# Fitting a nanobody to the strands and loops of a cupin

The site on this cupin domain-containing protein from Balneolaceae poses a mixed chemical problem. Its strands present nonpolar side chains, while the neighbouring loops carry histidines, charged groups and exposed backbone. A binder has to cover the greasy surface without stripping water from polar groups and leaving them unpaired.

Target sequence: MTVKEIKKQLESSKNPVAKAFHIGDHFKVLLFGFKKGMKLEDHKAHHPTKLLVIEGDVIYHQNKKDIRLKQHDEVDIPAEVAHSVGALEDSMILLTQG

Starting nanobody (VHH): QVQLVESGGGLVQPGGSLRLSCAASGFTFFDDPNTAVGWFRQAPGQGLEAVAAINAYLGWTYYADSVKGRFTISRDNSKNTLYLQMNSLRAEDTAVYYCAASSSPYLRYEDDVDYWGQGTLVTVSS

This is the structural model for those sequences.
Amino acid sequence: MTVKEIKKQLESSKNPVAKAFHIGDHFKVLLFGFKKGMKLEDHKAHHPTKLLVIEGDVIYHQNKKDIRLKQHDEVDIPAEVAHSVGALEDSMILLTQG
Amino acid sequence: QVQLVESGGGLVQPGGSLRLSCAASGFTFFDDPNTAVGWFRQAPGQGLEAVAAINAYLGWTYYADSVKGRFTISRDNSKNTLYLQMNSLRAEDTAVYYCAASSSPYLRYEDDVDYWGQGTLVTVSS
Repeated sequence: MTVKEIKKQLESSKNPVAKAFHIGDHFKVLLFGFKKGMKLEDHKAHHPTKLLVIEGDVIYHQNKKDIRLKQHDEVDIPAEVAHSVGALEDSMILLTQG
Repeated sequence: QVQLVESGGGLVQPGGSLRLSCAASGFTFFDDPNTAVGWFRQAPGQGLEAVAAINAYLGWTYYADSVKGRFTISRDNSKNTLYLQMNSLRAEDTAVYYCAASSSPYLRYEDDVDYWGQGTLVTVSS
């Protein structure tokens, strides 16, 4: 159970935990778990990405702007644009690539 | 047992280029979303600075502002090898460069690193 496995690994992790949720020939769907205060530091994704907040609250940072995303909020992340994600609360996000 | 072995350092003039290699054994860095690999550097009398990192599974990259547009991180999955192409080198790029790996989706800080290479010296001098 992907979400349960992520939450279990987070008990002993100092960093966010990712797991593949569903992988097809032309796409990937991933889940990321965060404890409050954890962050995916600034990076670029080389594929277009869509982020959905399943649980919790995150700050999405792009182009010197912060956008608070609450449960069930979503954002499109363009390929090759630097961004970061920080957890305001224990959070679970779903990412689709492809 | 994980090993990271850097090579390709040396002496080069300003404006020149070098390509660093990091051969990995004992783990695979391209088939797990919780694996990030990259390069740190330490200039004389300075702390460690993250230079570039890649999560090959997720297709994510990071570059320090000081190297953007000049350095390119890449990999050859068949050789389990990470590369750093360094172009337009400057005196301030002089440092020992370390290959680093983490069991985390990203790699940014010294504390993120689970495995270090021994380092390779790059000297940029006229």

Nothing here is measured in a lab: the structures are computed, and each outcome is a prediction model's judgement of the interface. Numbering runs sequentially along each chain and follows no antibody scheme. Residues belong to the nanobody unless marked as the target's.

At the start, CDR1 sits against target Ala18. CDR2 crosses target Leu30 and Phe32 and pairs with the backbone of target Lys44 and His46, while CDR3 meets the loops around target Asn15 and Glu41. Each round alters the working design, meaning the best one so far.

## CDR2 and the flanking loops

Round 1 tries W60I in CDR2 and Y106L in CDR3, and predicted affinity stays about level. Ile60 keeps the tryptophan's contacts with target His43 and Ala45 and adds target Lys44, but no longer reaches target Phe32 or Leu40. Leu106 gives up a hydrogen bond to target Asn15 and gains packing on target His43. Gains and losses may cancel, and neither change is kept.

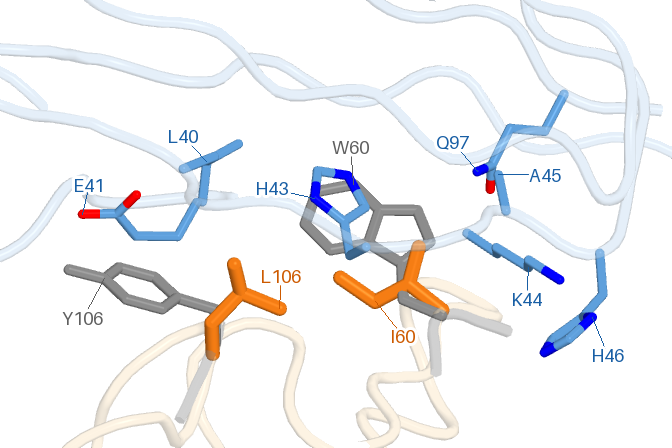
W60I and Y106L beside target Leu40, Glu41, His43 and Ala45, with old side chains gray, new ones orange and target residues blue. Only one of the repeated predictions is pictured each time, with dashes for its possible hydrogen bonds; only those that persist from model to model count as bonds in the text.

Round 2 makes L58I and G59D, and the result is expected to be a stronger binder. Like the leucine, Ile58 lies on target Leu30 and Phe32 and bonds through its backbone to target Gln97. Gly59 offers a backbone hydrogen bond to target His46, whereas Asp59 rests against target His46 and His47 and hydrogen-bonds to the latter. A carboxylate plausibly suits these histidines, though nearby packing also grows, including Trp60 against target Leu95. Both changes enter the working design.

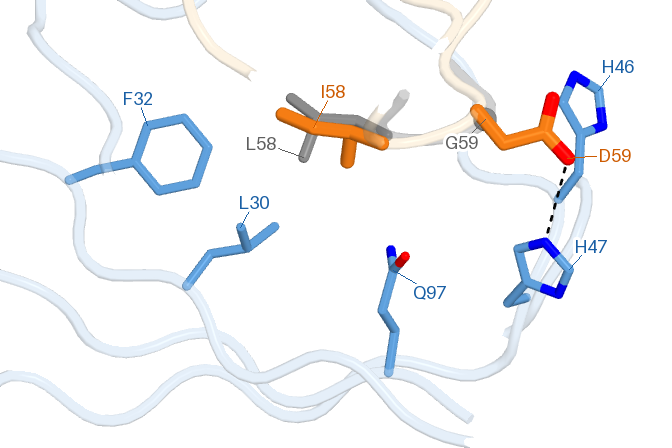
L58I and G59D with target Leu30, Phe32, His46 and His47.

In round 3, with Y57F and I58W, predicted affinity falls sharply. Phe57 stays on target Ala20, Ile23 and Leu30 but loses packing on target Lys28, and Tyr106 stops packing on target Asn15. Trp58 has the same partners as the isoleucine. An indole may be too bulky here, but the contacts hardly explain so large a drop. The pair is dropped.

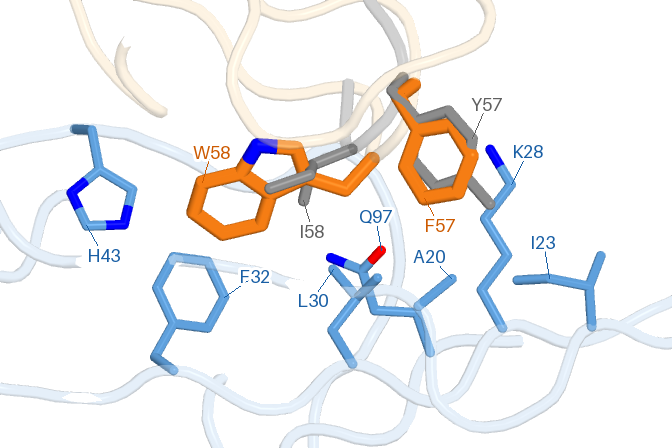
Y57F and I58W among target Ile23, Lys28, Leu30 and Phe32.

Round 4 puts Y57D and I58T at the same positions, giving what is expected to be a much weaker binder. The model cannot place the nanobody reliably, so there are no new contacts to read. Presumably a carboxylate and a hydroxyl make poor cover for target Ile23, Leu30 and Phe32. Tyr57 and Ile58 stay.

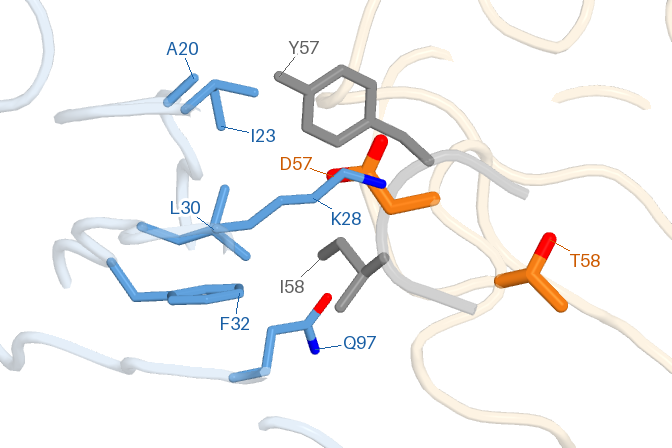
Y57D and I58T laid onto the earlier design's pose, near target Ile23, Leu30 and Phe32.

Round 5 pairs N34E in CDR1 with T61R in CDR2, and predicted affinity plunges. In the working design, Asn34 hydrogen-bonds to the backbone of target Ala18, and Thr61 bonds to target Lys44 and His46. The variant has no dependable pose. Glutamate lacks the amide's donor group and arginine is far longer than threonine, so either could be responsible. Neither is retained.

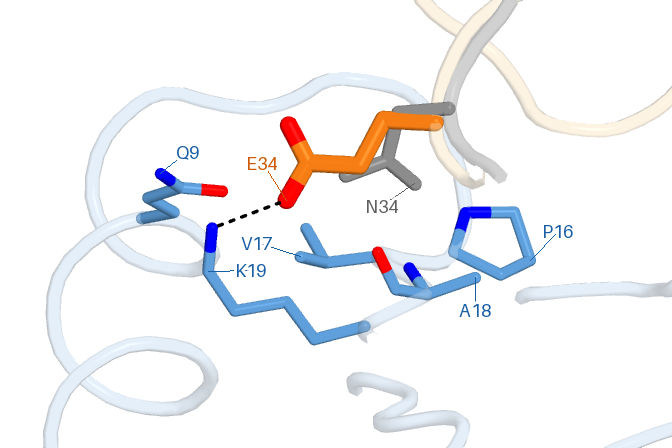
N34E beside target Val17, Ala18 and Lys19.

Round 6 introduces I58V and W60S, and this variant is expected to be a weaker binder. Val58 keeps target Leu30 but loses target Phe32. Trp60 spans target Phe32, Leu40, His43, Ala45 and Leu95, while serine only grazes the target loop from His43 to His46. Shrinking both side chains probably uncovers too much nonpolar surface, and the working design stands.

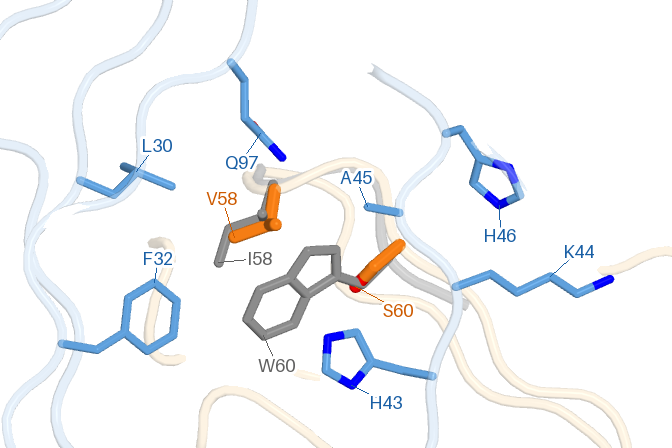
I58V and W60S with target Leu30, Phe32, His43 and Ala45.

## Around CDR3 and the target's Glu41 loop

Round 7 combines Y57F with Y106W, and predicted affinity rises. Trp106 leaves target Asn15, adds packing on target His43 and hydrogen-bonds to the backbone of target Glu41 and Asp42. That may outweigh the hydrogen bonds lost by Arg108, Tyr109 and Asp112. Phe57 keeps its nonpolar partners, and its presence here suggests that Trp58 is the main trouble in round 3. Both changes go forward.

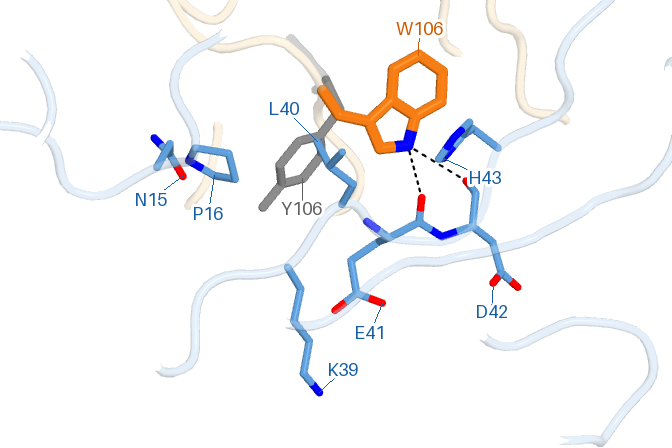
Y106W near target Asn15, Leu40, Glu41, Asp42 and His43.

With S104G and W106F in round 8, predicted affinity falls. Gly104 only brushes target Asn15, on which the serine rests. Phe106 lies against target Pro16, Leu40 and Glu41 but loses target His43 and the indole's hydrogen bonds, and Pro105 slips off target Ala18 and Leu40. The loop seems less well seated, and the changes are discarded.

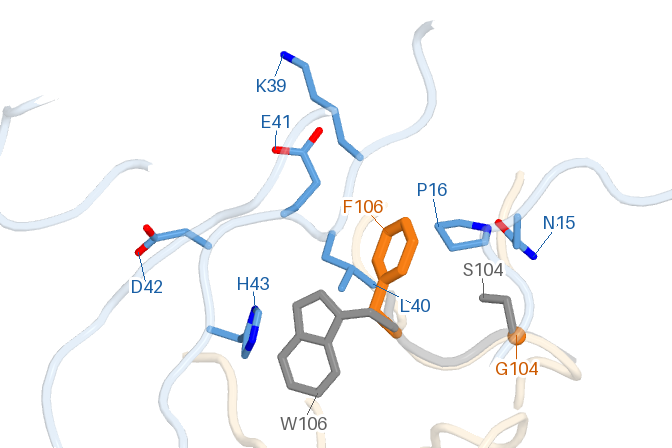
S104G and W106F with target Asn15, Pro16, Leu40 and Glu41.

Round 9, R108L with Y109I, is expected to yield a far weaker binder. Both original residues lean on target Glu41, and without them the model finds no convincing arrangement. Purely aliphatic side chains are likely poor neighbours for that carboxylate, offering neither positive charge nor a hydrogen-bond donor. Arg108 and Tyr109 remain.

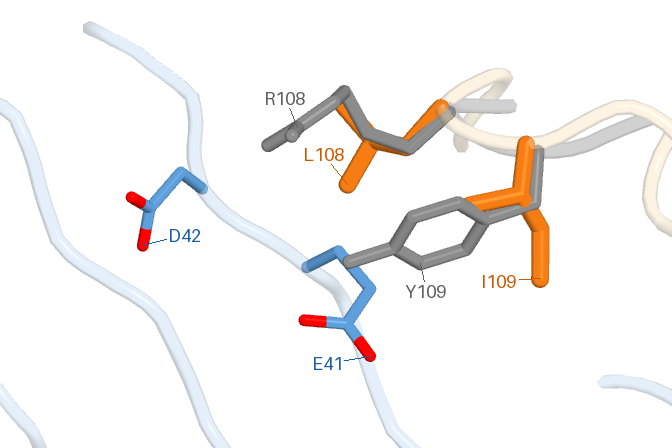
R108L and Y109I laid onto the earlier design's pose, beside target Glu41 and Asp42.

Round 10 brings P105Y and D114Q, and predicted affinity drops steeply. Tyr105 keeps most of the proline's packing and bonds to the backbone of target Lys39 and Glu41, but Trp106 loses its own bonds to that loop. Gln114 also forfeits the aspartate's salt bridge with target Lys14. The cost could lie in a reshaped CDR3, the missing charge or both, and the pair is rejected.

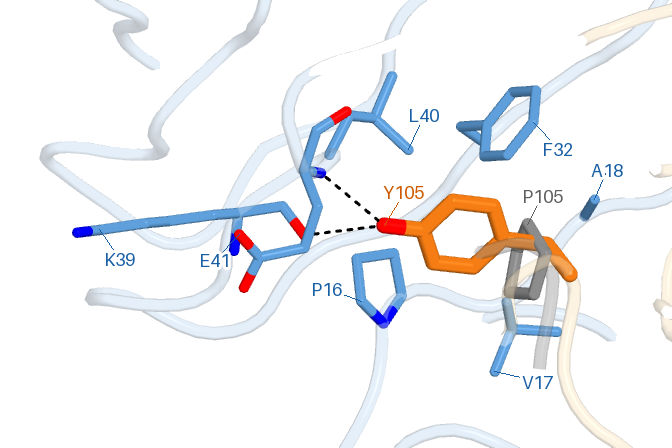
P105Y among target Pro16, Phe32, Lys39, Leu40 and Glu41.

After N34P and Y109R in round 11, a much weaker binder is expected. No trustworthy pose emerges. Proline has no donor to replace the bond from Asn34 to target Ala18 and may bend CDR1. Arginine might seem a natural partner for target Glu41, but its effect cannot be separated here. The working design is unchanged.

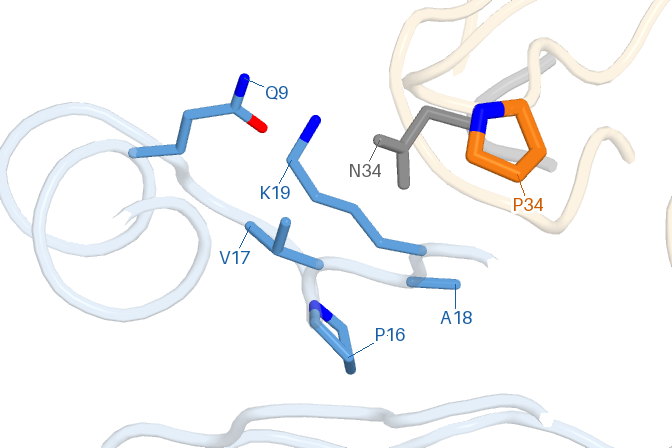
N34P next to target Val17, Ala18 and Lys19.

Round 12 tests R108W and D111E, and predicted affinity falls a long way. Trp108 has no stable contact to replace the arginine's with target Glu41, and Trp106 loses its bonds to the target backbone. Position 111 merely skims target Lys14 with either acid, which makes the loss of Arg108 the likelier cause. Both changes are set aside.

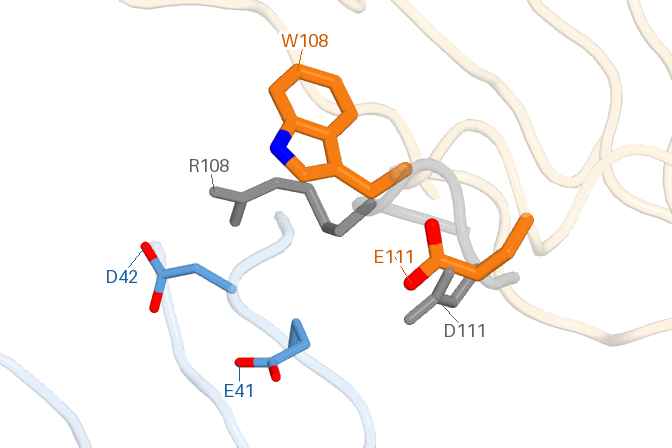
R108W and D111E with target Glu41 and Asp42.

## From target Phe32 to the polar rim

Round 13 makes I58V and Y109H, with little change in predicted affinity. Val58 again loses target Phe32, while His109 keeps the packing on target Glu41 and adds a hydrogen bond to it. Unless the histidine masks a cost, valine is tolerated, which points toward W60S as the larger problem in round 6. Neither change is adopted.

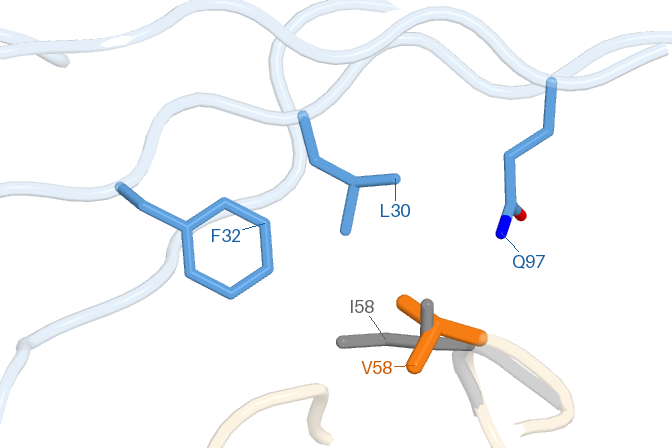
I58V beside target Leu30, Phe32 and Gln97.

D59E and D112Y, in round 14, leave predicted affinity about where it is. Glu59 still hydrogen-bonds to target His47 and reaches target Lys28 for a salt bridge. Tyr112 settles on target Asn15 and Glu41, where the aspartate makes hardly any contact. The added interactions may only repay the cost of ordering and desolvating larger side chains. Both aspartates stay.

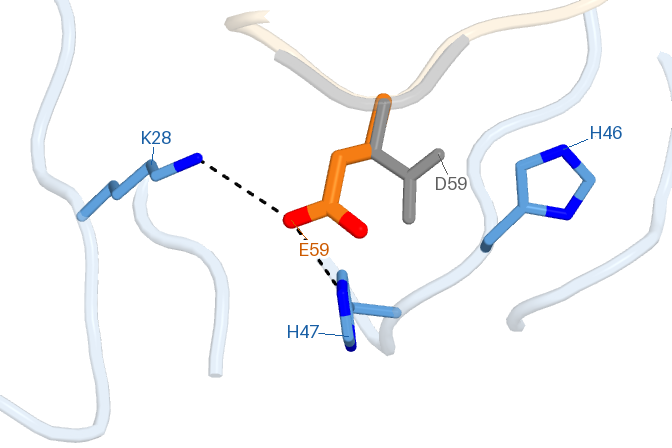
D59E with target Lys28, His46 and His47.

Round 15 tries P105R and W106Y, and the variant is expected to be a far weaker binder. Its placement is too uncertain to give contacts. Tyrosine is accommodated at 106 in the starting design, so suspicion falls on Arg105, a flexible, charged residue replacing a compact ring amid target Pro16, Ala18, Phe32 and Leu40. The pair goes no further.

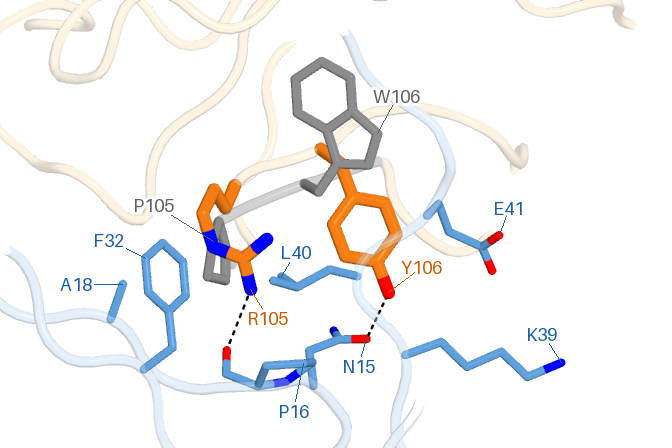
P105R and W106Y near target Pro16, Phe32, Leu40 and Glu41.

In round 16, S104I and W106L raise predicted affinity. Ile104 rests on target Asn15, as the serine does. Leu106 keeps the packing on target Leu40, Glu41 and His43 without the indole's hydrogen bonds. Pro105 loses some packing, but Tyr109 regains its bond to target Glu41, and Asp112 its bond to target Asn15. The pair may let the rest of CDR3 settle better, though neither change can be credited alone. Both join the working design.

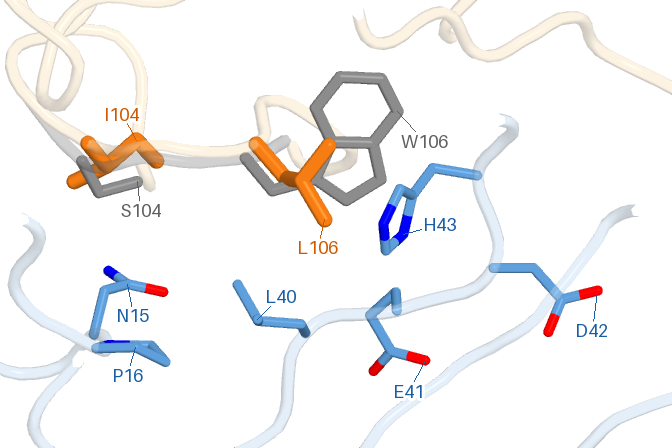
S104I and W106L with target Asn15, Leu40, Glu41 and His43.

## The strands beneath CDR1 and CDR2

Round 17 introduces P33T and N34W, and predicted affinity falls heavily. Pro33 ordinarily lies on target Ala18, Lys19 and Leu30, with Asn34 bonded to the target backbone alongside. The variant cannot be positioned with confidence. Losing the rigid proline or crowding an indole against the strand could each spoil this fit, and CDR1 is left as it is.

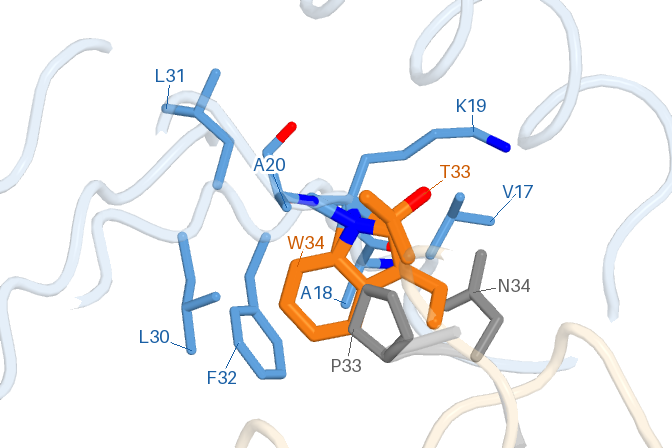
P33T and N34W beside target Val17, Ala18, Lys19 and Leu30.

Round 18 makes F57S and I58Y, for an expected binder that is much weaker. Again no reliable pose is available. Serine would leave target Ala20, Ile23 and Leu30 poorly covered, and tyrosine may crowd position 58 as tryptophan seems to. Neither is carried forward.

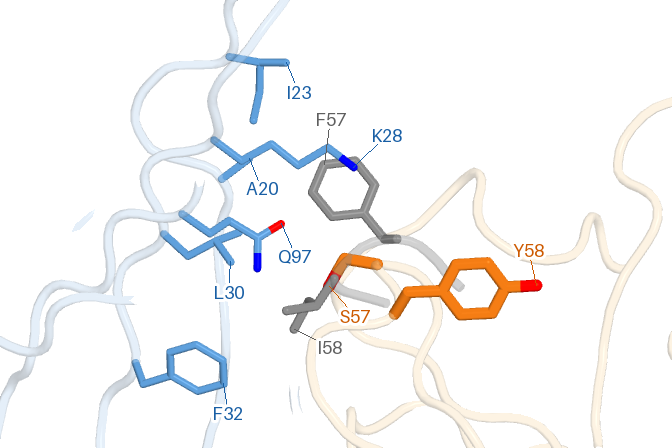
F57S and I58Y laid onto the earlier design's pose, with target Ala20, Ile23, Leu30 and Phe32.

## The whole interface

The best design overall comes from round 16. It differs from the start by Y57F, L58I, G59D, S104I and Y106L, has a confidently modelled interface, and is expected to be a much stronger binder.

Final sequence: QVQLVESGGGLVQPGGSLRLSCAASGFTFFDDPNTAVGWFRQAPGQGLEAVAAINAFIDWTYYADSVKGRFTISRDNSKNTLYLQMNSLRAEDTAVYYCAASSIPLLRYEDDVDYWGQGTLVTVSS

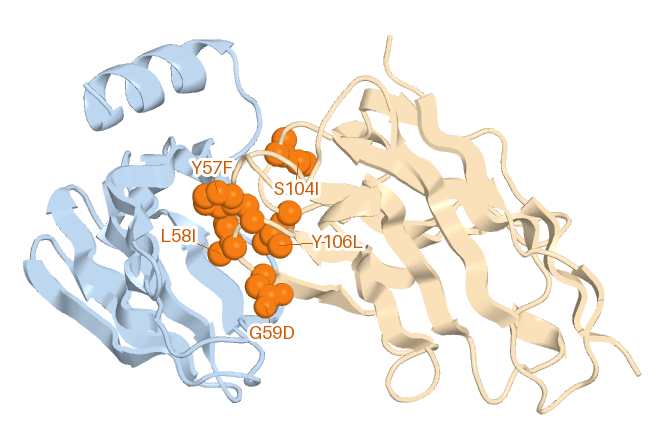
The final complex, with the target pale blue, the nanobody pale orange and side chains that differ from the start as orange spheres.

The predictions favor nonpolar cover of the proper size over the target's strands: an aromatic ring at 57, a modest aliphatic residue at 58, and a substantial hydrophobe at 60, where tryptophan reaches furthest. Beside target His46 and His47, they favor an acid at 59 with Thr61 retained. Pro33 and Asn34 appear worth preserving against target Ala18.

In CDR3, they favor Pro105 between Ile104 and Leu106, with the leucine reaching target His43. Target Glu41 seems to prefer Arg108 and a ring that can hydrogen-bond at 109, either tyrosine or histidine.

They argue against small polar residues at 57 or 60, aromatics at 58, large replacements for Pro105, and hydrophobic ones for Arg108. Because the changes come in pairs, each of these preferences is an inference. Extra contacts alone do not guarantee higher predicted affinity, so a new side chain should also be judged by what it lets its neighbours keep.